Client: The target is bacterial large ribosomal subunit protein uL22: MEARAVAKYIRMSPQKARLVVDLIRGKRVEDAREILTYSQKRSGEIVGKVLKSAVANATQNPNIDEKILFVKEVLVDQGPSLKRWRARAQGRAASIKKRMSHITVILDEK

The starting minibinder is: PRYELVAENIRDEDDALDFLDSDEFRRLGFDEDPLPMEGANGDRPRLFIVFLKAADGSGYVLVLVERPLDDMEPGRLYLISEDDFFELIASQ

Predicted structure:
């Protein structure tokens, strides 16, 4: 069973986000947490929250133990094509446009 | 429960994001960038939340509680500490 979490509209460049999420791709959840702990504070915190949310989503099923979970897929989406923020328009749109990255973490059982 | 109602008439994620840009939200005093998060697993309904950080470093979560009832009551945003939020979903 796959579980996922998506952080949206992150104030982090896609290049920086990719560097961080690439470190955890394929890792067991416990190993991924350790990697993120030693990452730069802000990027480690953000990706760590995505991971934490994905784990909580997975373990809502009581048959799934965190220790069997691994990071199956990580994605960084980017660009001015974020429809949600463009629809908000005008003054707030200018402030929010700088939030270009979405980070997806998908967990699965090994 | 240690949750607090902070916004009404929040019908969907778009309304929640509008609230994050409002003066009303700014007056709550969170100093970190809000981190909207959406998740799902299998058959469970999609959950939309926003991670927040207070000036003292404490973590909080805004939870969108949708009310798709025939009485047409729109959803609400509740504020809860991050620790209490994860404890609550673990106790389900």
């Amino acid at each position: 069973m796959e579980a996922r979490a998506v952080a949206k509209y992150i104030r982090m460049s896609p290049q920086k986000a990719r560097l961080v999420v690439d470190l955890i791709r394929g890792k067991r959840v416990e190993d991924a947490r350790e990697i993120l702990t030693y990452s730069q504070k802000r990027s480690g915190e953000i990706v760590g929250k995505v991971l934490k949310s994905a784990v909580a989503n997975a373990t809502q099923n009581p048959n799934i133990d965190e220790k069997i979970l691994f990071v199956k897929e990580v994605l960084v989406d980017q660009g001015p094509s974020l429809k949600r923020w463009r629809a908000r328009a005008q003054g707030r749109a200018a402030s929010i446009k700088k939030r270009m990255s979405h980070i997806t973490v998908i967990l699965d059982e090994k | 429960p240690r949750y607090e109602l902070v916004a009404e008439n929040i019908r969907d994620e778009d309304d929640a994001l509008d609230f994050l840009d409002s003066d009303e939200f700014r007056r709550l005093g969170f100093d970190e960038d809000p981190l909207p998060m959406e998740g799902a697993n299998g058959d469970r309904p999609r959950l939309f939340i926003v991670f927040l950080k207070a000036a003292d470093g404490s973590g909080y979560v805004l939870v969108l509680v949708e009310r798709p009832l025939d009485d047409m009551e729109p959803g609400r945003l509740y504020l809860i500490s991050e620790d209490d939020f994860f404890e609550l979903i673990a106790s389900q």

Consultant: Every structure and binding outcome here is computed, not measured.

Client: What happens to affinity with P34L+F51I? Binder P34 has no regular partner, and F51 rests against target K49.

Consultant: Predicted affinity falls sharply, and no reliable complex emerges. Isoleucine may cover the lysine's hydrocarbon stem less well than a flat ring, or the loop may need proline's rigidity. The start remains the incumbent, our best design so far.

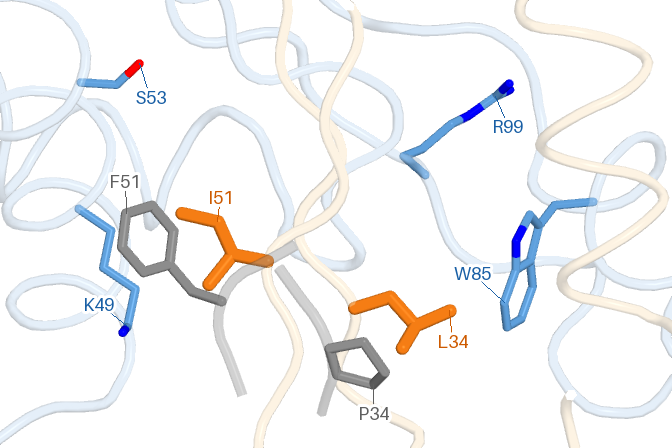
F51I and P34L near target K49, S53, W85 and R99, with old side chains gray, new ones orange and target residues blue. Here and below, any dashes link polar atoms that lie close in one sampled model; the text follows the consensus of the predictions, so the two can differ.

Client: Would D14S+D33I+E38D destabilise the complex? Binder D14, D33 and E38 form salt bridges with target R84, R42 and K8 respectively, and E38's backbone bonds to target V6.

Consultant: Yes, it is likely destabilised severely, with no dependable placement. Removing two acids and shortening another may cost too much attraction to this basic target, though no single substitution can be blamed.

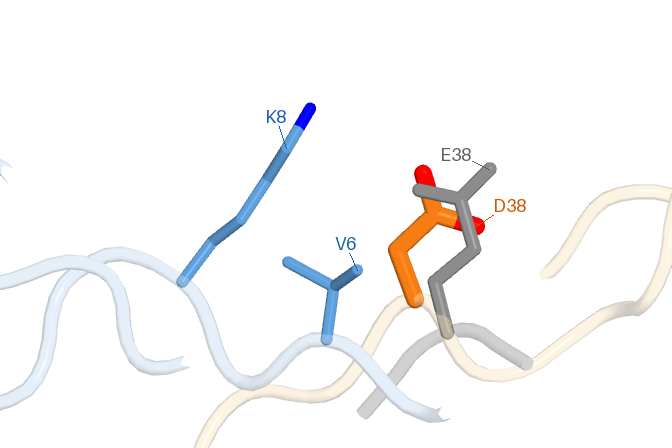
E38D beside target V6 and K8.

Client: Is D18E+D33Q+Q92E harmful or helpful? Binder D18 and D33 pair with target R88 and R42, while the terminal Q92 grazes target Q60.

Consultant: Harmful, by the prediction. E18 touches target R88 without a salt bridge, Q33 only brushes target R11, and E92 has no lasting contact. The two lost charge pairs plausibly explain the decline.

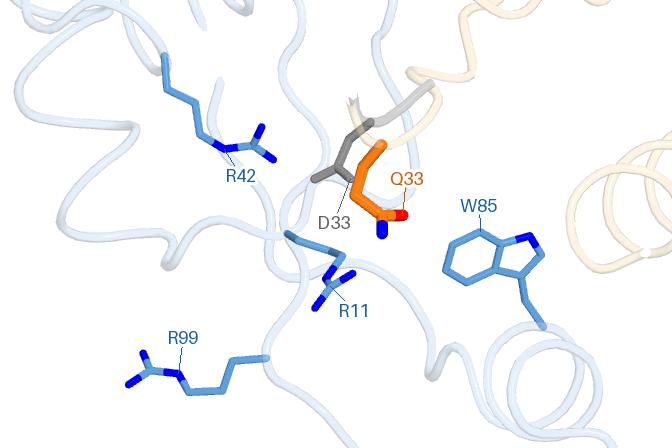
D33Q among target R11, R42, W85 and R99.

Client: Binder D18 pairs with target R88, N41 hydrogen-bonds to target N57's backbone, and E82 bridges to target K49 and K52. Should I worry that D18P+N41D+E82M might wreck binding?

Consultant: Yes, binding is predicted to worsen greatly, leaving no trustworthy arrangement. Proline could disrupt the first helix, aspartate cannot donate asparagine's hydrogen bond, and methionine cannot form salt bridges. The start stays.

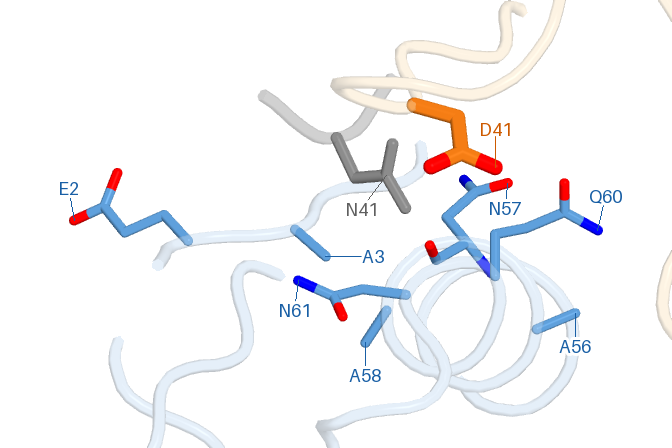
N41D laid onto the earlier design's pose, near target E2, A3, N57 and Q60.

Client: Does E38A+N41S keep, gain or lose binding? Both sit on the binder's second strand, E38 contacting target V6 and K8, and N41 target N57.

Consultant: It is likely to gain binding, and becomes the incumbent. A38 keeps the backbone bond to target V6 but gives up the K8 salt bridge, while S41 lightly touches target M1, E2, A3 and N57. These contacts don't explain the gain, but they suggest neither original side chain is essential.

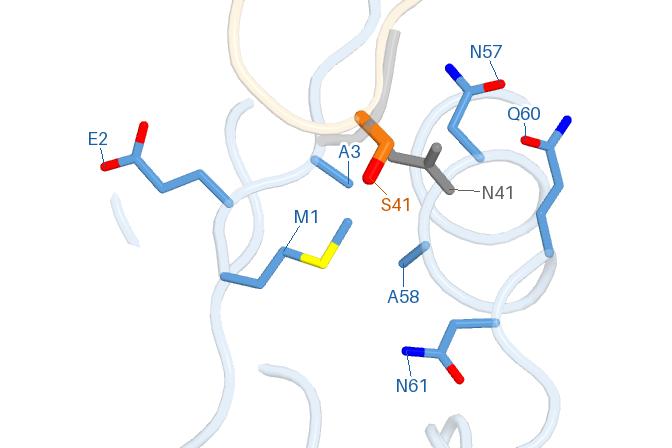
N41S near target M1, E2, A3 and N57.

Client: State how R46I+F51T alters the interaction. Binder R46 has no consistent partner, and F51 lies against target K49.

Consultant: The predicted interaction is greatly diminished, with no convincing complex. Position 51 again trades its ring for a smaller, branched side chain, which may leave a gap beside the lysine, though R46I could also contribute.

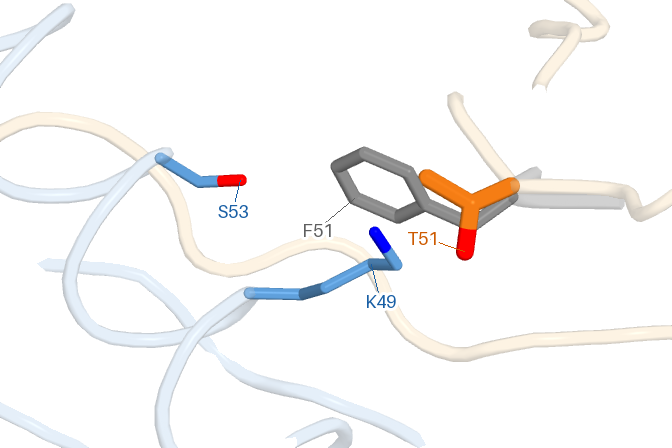
F51T laid onto the earlier design's pose, beside target K49 and S53.

Client: What does E13D+P34Y+L35Q do to affinity? Binder E13 pairs with target K8, P34 now touches target I96, and L35 nestles among target I10, I46 and K49.

Consultant: Predicted affinity drops steeply, and the placement becomes uncertain. Glutamine puts a polar group into a greasy patch, aspartate may not reach the lysine, and the loop loses its proline. Any of these could matter. The incumbent stands.

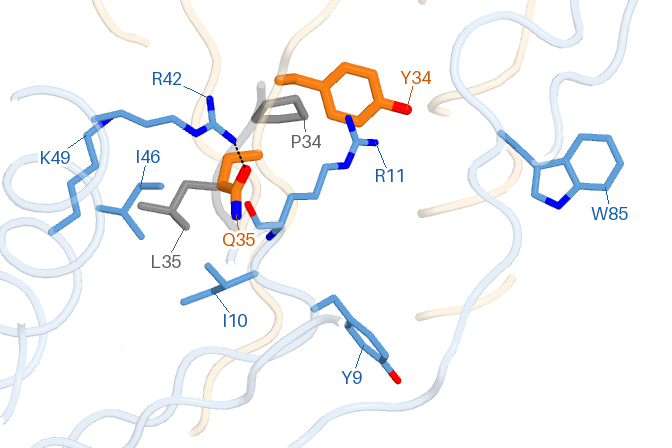
L35Q and P34Y near target Y9, I10, I46, K49 and W85.

Client: Would you expect D21W+G39L+S41Q to destabilise the complex? Binder D21 touches target S95 and bonds to I96's backbone. G39 skims target R4, A5 and N57, and S41 skims the target's first residues and N57.

Consultant: No, the complex is likely stabilised, and this mutant becomes the incumbent. W21, on the first helix, lies against target W85 and R92, with a backbone hydrogen bond to R92. L39 fits against target A5, S53 and N57, and Q41 meets target M1.

Elsewhere, binder A40 gains a hydrogen bond to target N57, and binder I89 reaches target A56. Binder M37 loses target S53, and binder K53 and E82 lose their salt bridges to target E45 and K52. The added burial probably outweighs those losses, but the three substitutions share the credit.

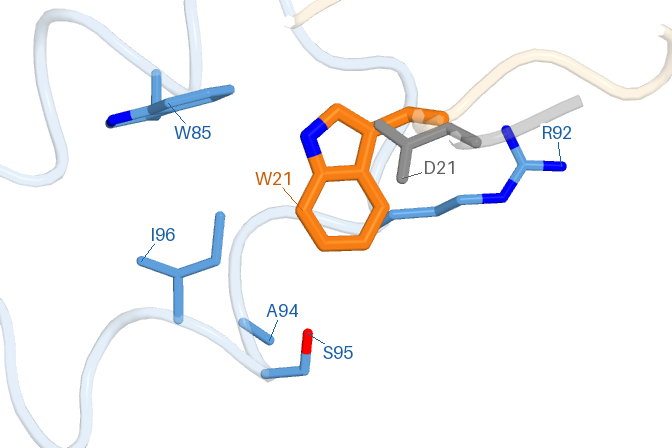
D21W among target W85, R92, A94, S95 and I96.

Client: Binder F51 covers target K49, and F86, on the third helix, leans on target K52 and A56. Does F51R+F86H help or harm?

Consultant: It apparently does great harm, as no reliable complex is predicted. Arginine brings positive charge next to a lysine, and histidine is smaller and more polar than phenylalanine. Both plausibly weaken the hydrophobic cover over the target's helix.

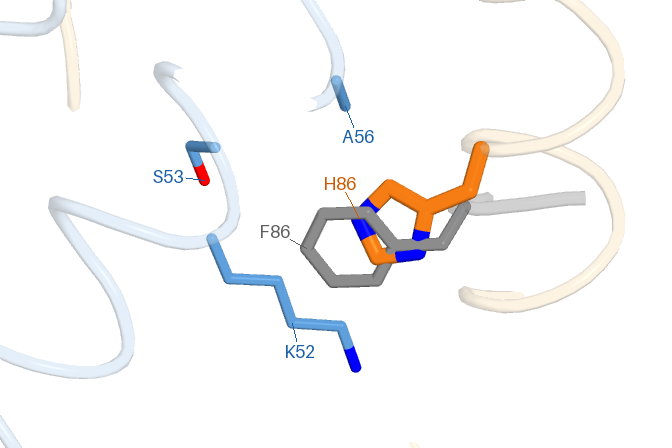
F86H beside target K52, S53 and A56.

Client: I'm worried about E13M+A38R. Should I be? Binder E13 forms a salt bridge with target K8, and A38's backbone bonds to target V6.

Consultant: Yes, binding is predicted to worsen. M13 still touches target K8, without the charge pairing, and R38 keeps the backbone bond. Binder Q41 picks up target A3, while W21 loses its packing against target R92. Removing an acid and adding a base near K8 is probably unfavorable.

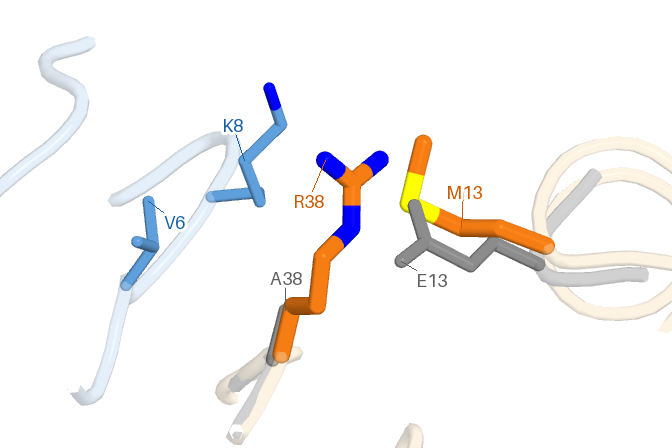
A38R and E13M beside target V6 and K8.

Client: Is D12Q+E32D+P36I expected to keep, gain or lose binding? Binder D12 grazes target R88, E32 has no settled partner, and P36 touches target K8 and bonds to its backbone.

Consultant: It is likely to lose a great deal, with no dependable placement. Proline may hold the strand in shape for pairing with the target, although the two loop substitutions could also be responsible.

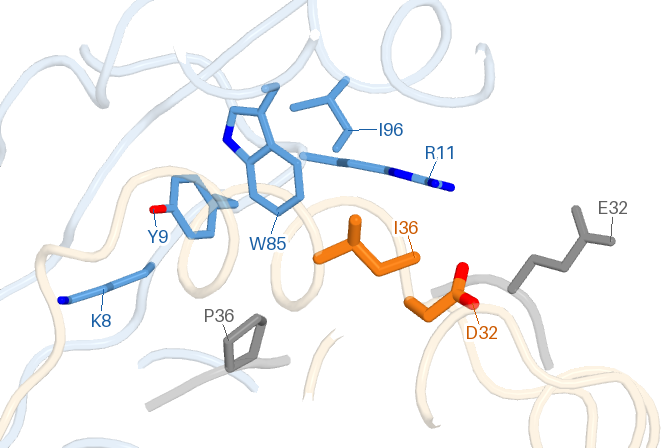
P36I and E32D laid onto the earlier design's pose, near target K8, Y9, R11 and W85.

Client: How does L35R+M37L alter the interaction? Binder L35 touches target K49, and M37 reaches target A5, V6, A7, K49 and V50.

Consultant: The modelled interaction is much diminished, and no credible arrangement appears. Arginine may be repelled by the lysine, and branched leucine may not fit where flexible methionine threads between the target's strand and helix.

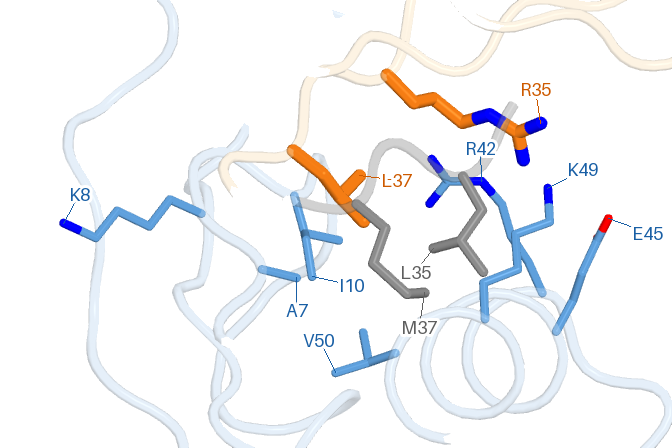
M37L and L35R among target A7, K8, I10, K49 and V50.

Client: What happens to affinity with S22W+R26Y? Binder S22 brushes target R92, and R26 sits close to that same positive charge.

Consultant: Predicted affinity falls sharply, despite the removal of a like-charge pair. Neither new ring finds a lasting contact, and binder W21 shifts its packing from target R92 to R84. That shift may contribute, but the contacts don't account for so large a loss.

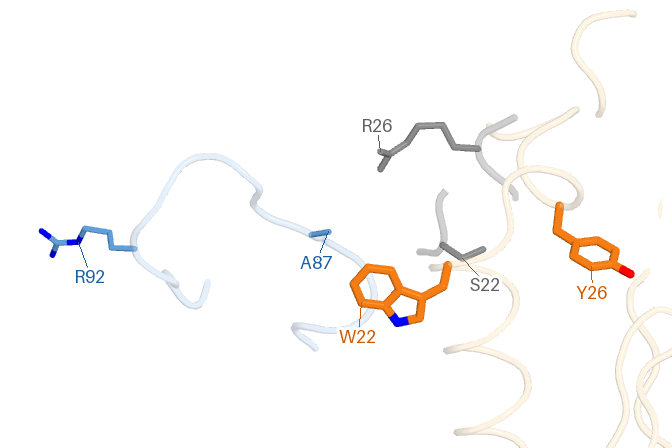
S22W and R26Y near target A87 and R92.

Client: Would E13N+L17F+L39V destabilise the complex? Binder E13 pairs with target K8, L17 rests on target Y9, and L39 contacts target A5, S53 and N57.

Consultant: Yes, it is likely destabilised badly, with no trustworthy placement. Asparagine lacks the charge, phenylalanine may crowd the tyrosine, and valine has less reach than leucine. Their separate effects are unknown.

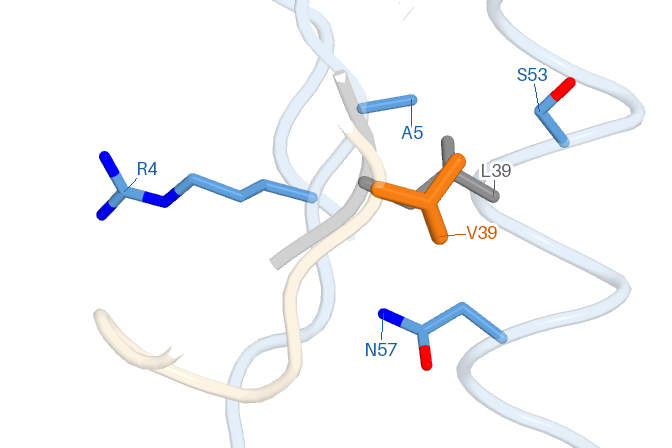
L39V among target R4, A5, S53 and N57.

Client: Is E13D+A38L+Q41N harmful or helpful? Binder E13 bridges to target K8, A38 bonds to target V6's backbone, and Q41 touches target M1.

Consultant: Very harmful, apparently: the prediction gives no convincing complex. Asparagine at 41 is tolerated in the starting design, so suspicion falls more on the shortened acid at 13 or the bulkier residue at 38.

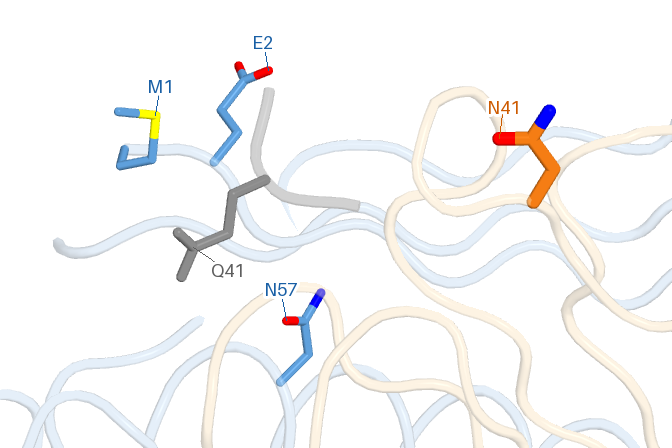
Q41N laid onto the earlier design's pose, near target M1, E2 and N57.

Client: Should I fear for binding with V6L+D33E+R46Q? Binder V6 has no regular target contact, D33 now only grazes target R11 and R42, and R46 now hydrogen-bonds to target Q60.

Consultant: No, predicted binding seems about the same. L6 still has no partner, E33 keeps the same faint contacts, and Q46 trades the hydrogen bond for a light touch on target N57. That bond therefore looks dispensable. The incumbent stays.

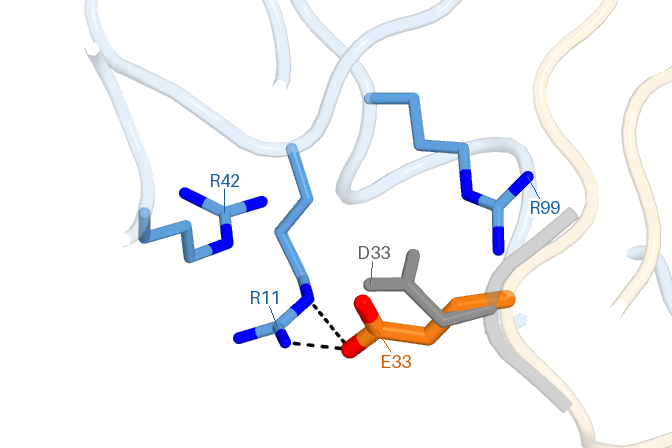
D33E near target R11, R42 and R99.

Client: Which design is best overall?

Consultant: The incumbent, carrying D21W+E38A+G39L+N41Q, is predicted to bind far better than the start, with a confidently modelled interface. Its sequence is: PRYELVAENIRDEDDALDFLWSDEFRRLGFDEDPLPMALAQGDRPRLFIVFLKAADGSGYVLVLVERPLDDMEPGRLYLISEDDFFELIASQ

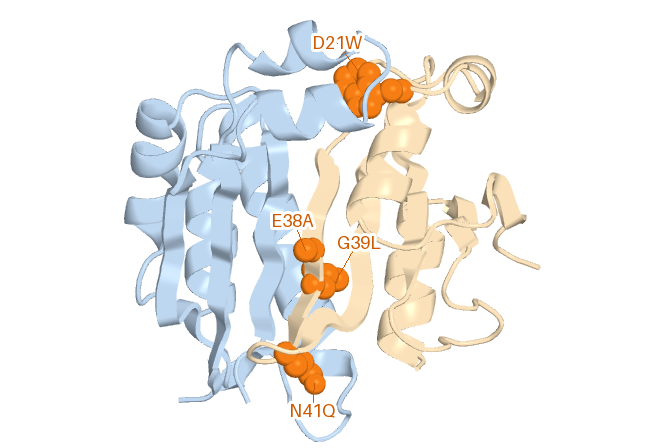
The whole final complex, with the target pale blue, the binder pale orange and side chains that differ from the start as orange spheres.

Client: What does this target want from a binder?

Consultant: The predictions favor a strand that pairs with the target's own, with the backbones of binder P36, A38, A40 and G42 bonding to target K8, V6, R4 and E2. Along it, they favor hydrophobic L35, M37 and L39 facing the target's strand and helix, small alanine at 38, and neutral glutamine at 41.

Around that strand, they favor aromatic F51 and F86 against target K49, K52 and A56, L17 against target Y9, and W21 against target W85 and R92. Binder acids E13, D18 and E82 complement target K8, R88 and K49.

They disfavor removing or shortening the acid at 13, putting positive or polar groups at 35 and 51, replacing the prolines at 34 and 36, and adding rings at 22 and 26. Because every mutant combines substitutions, these preferences for individual positions remain inferences.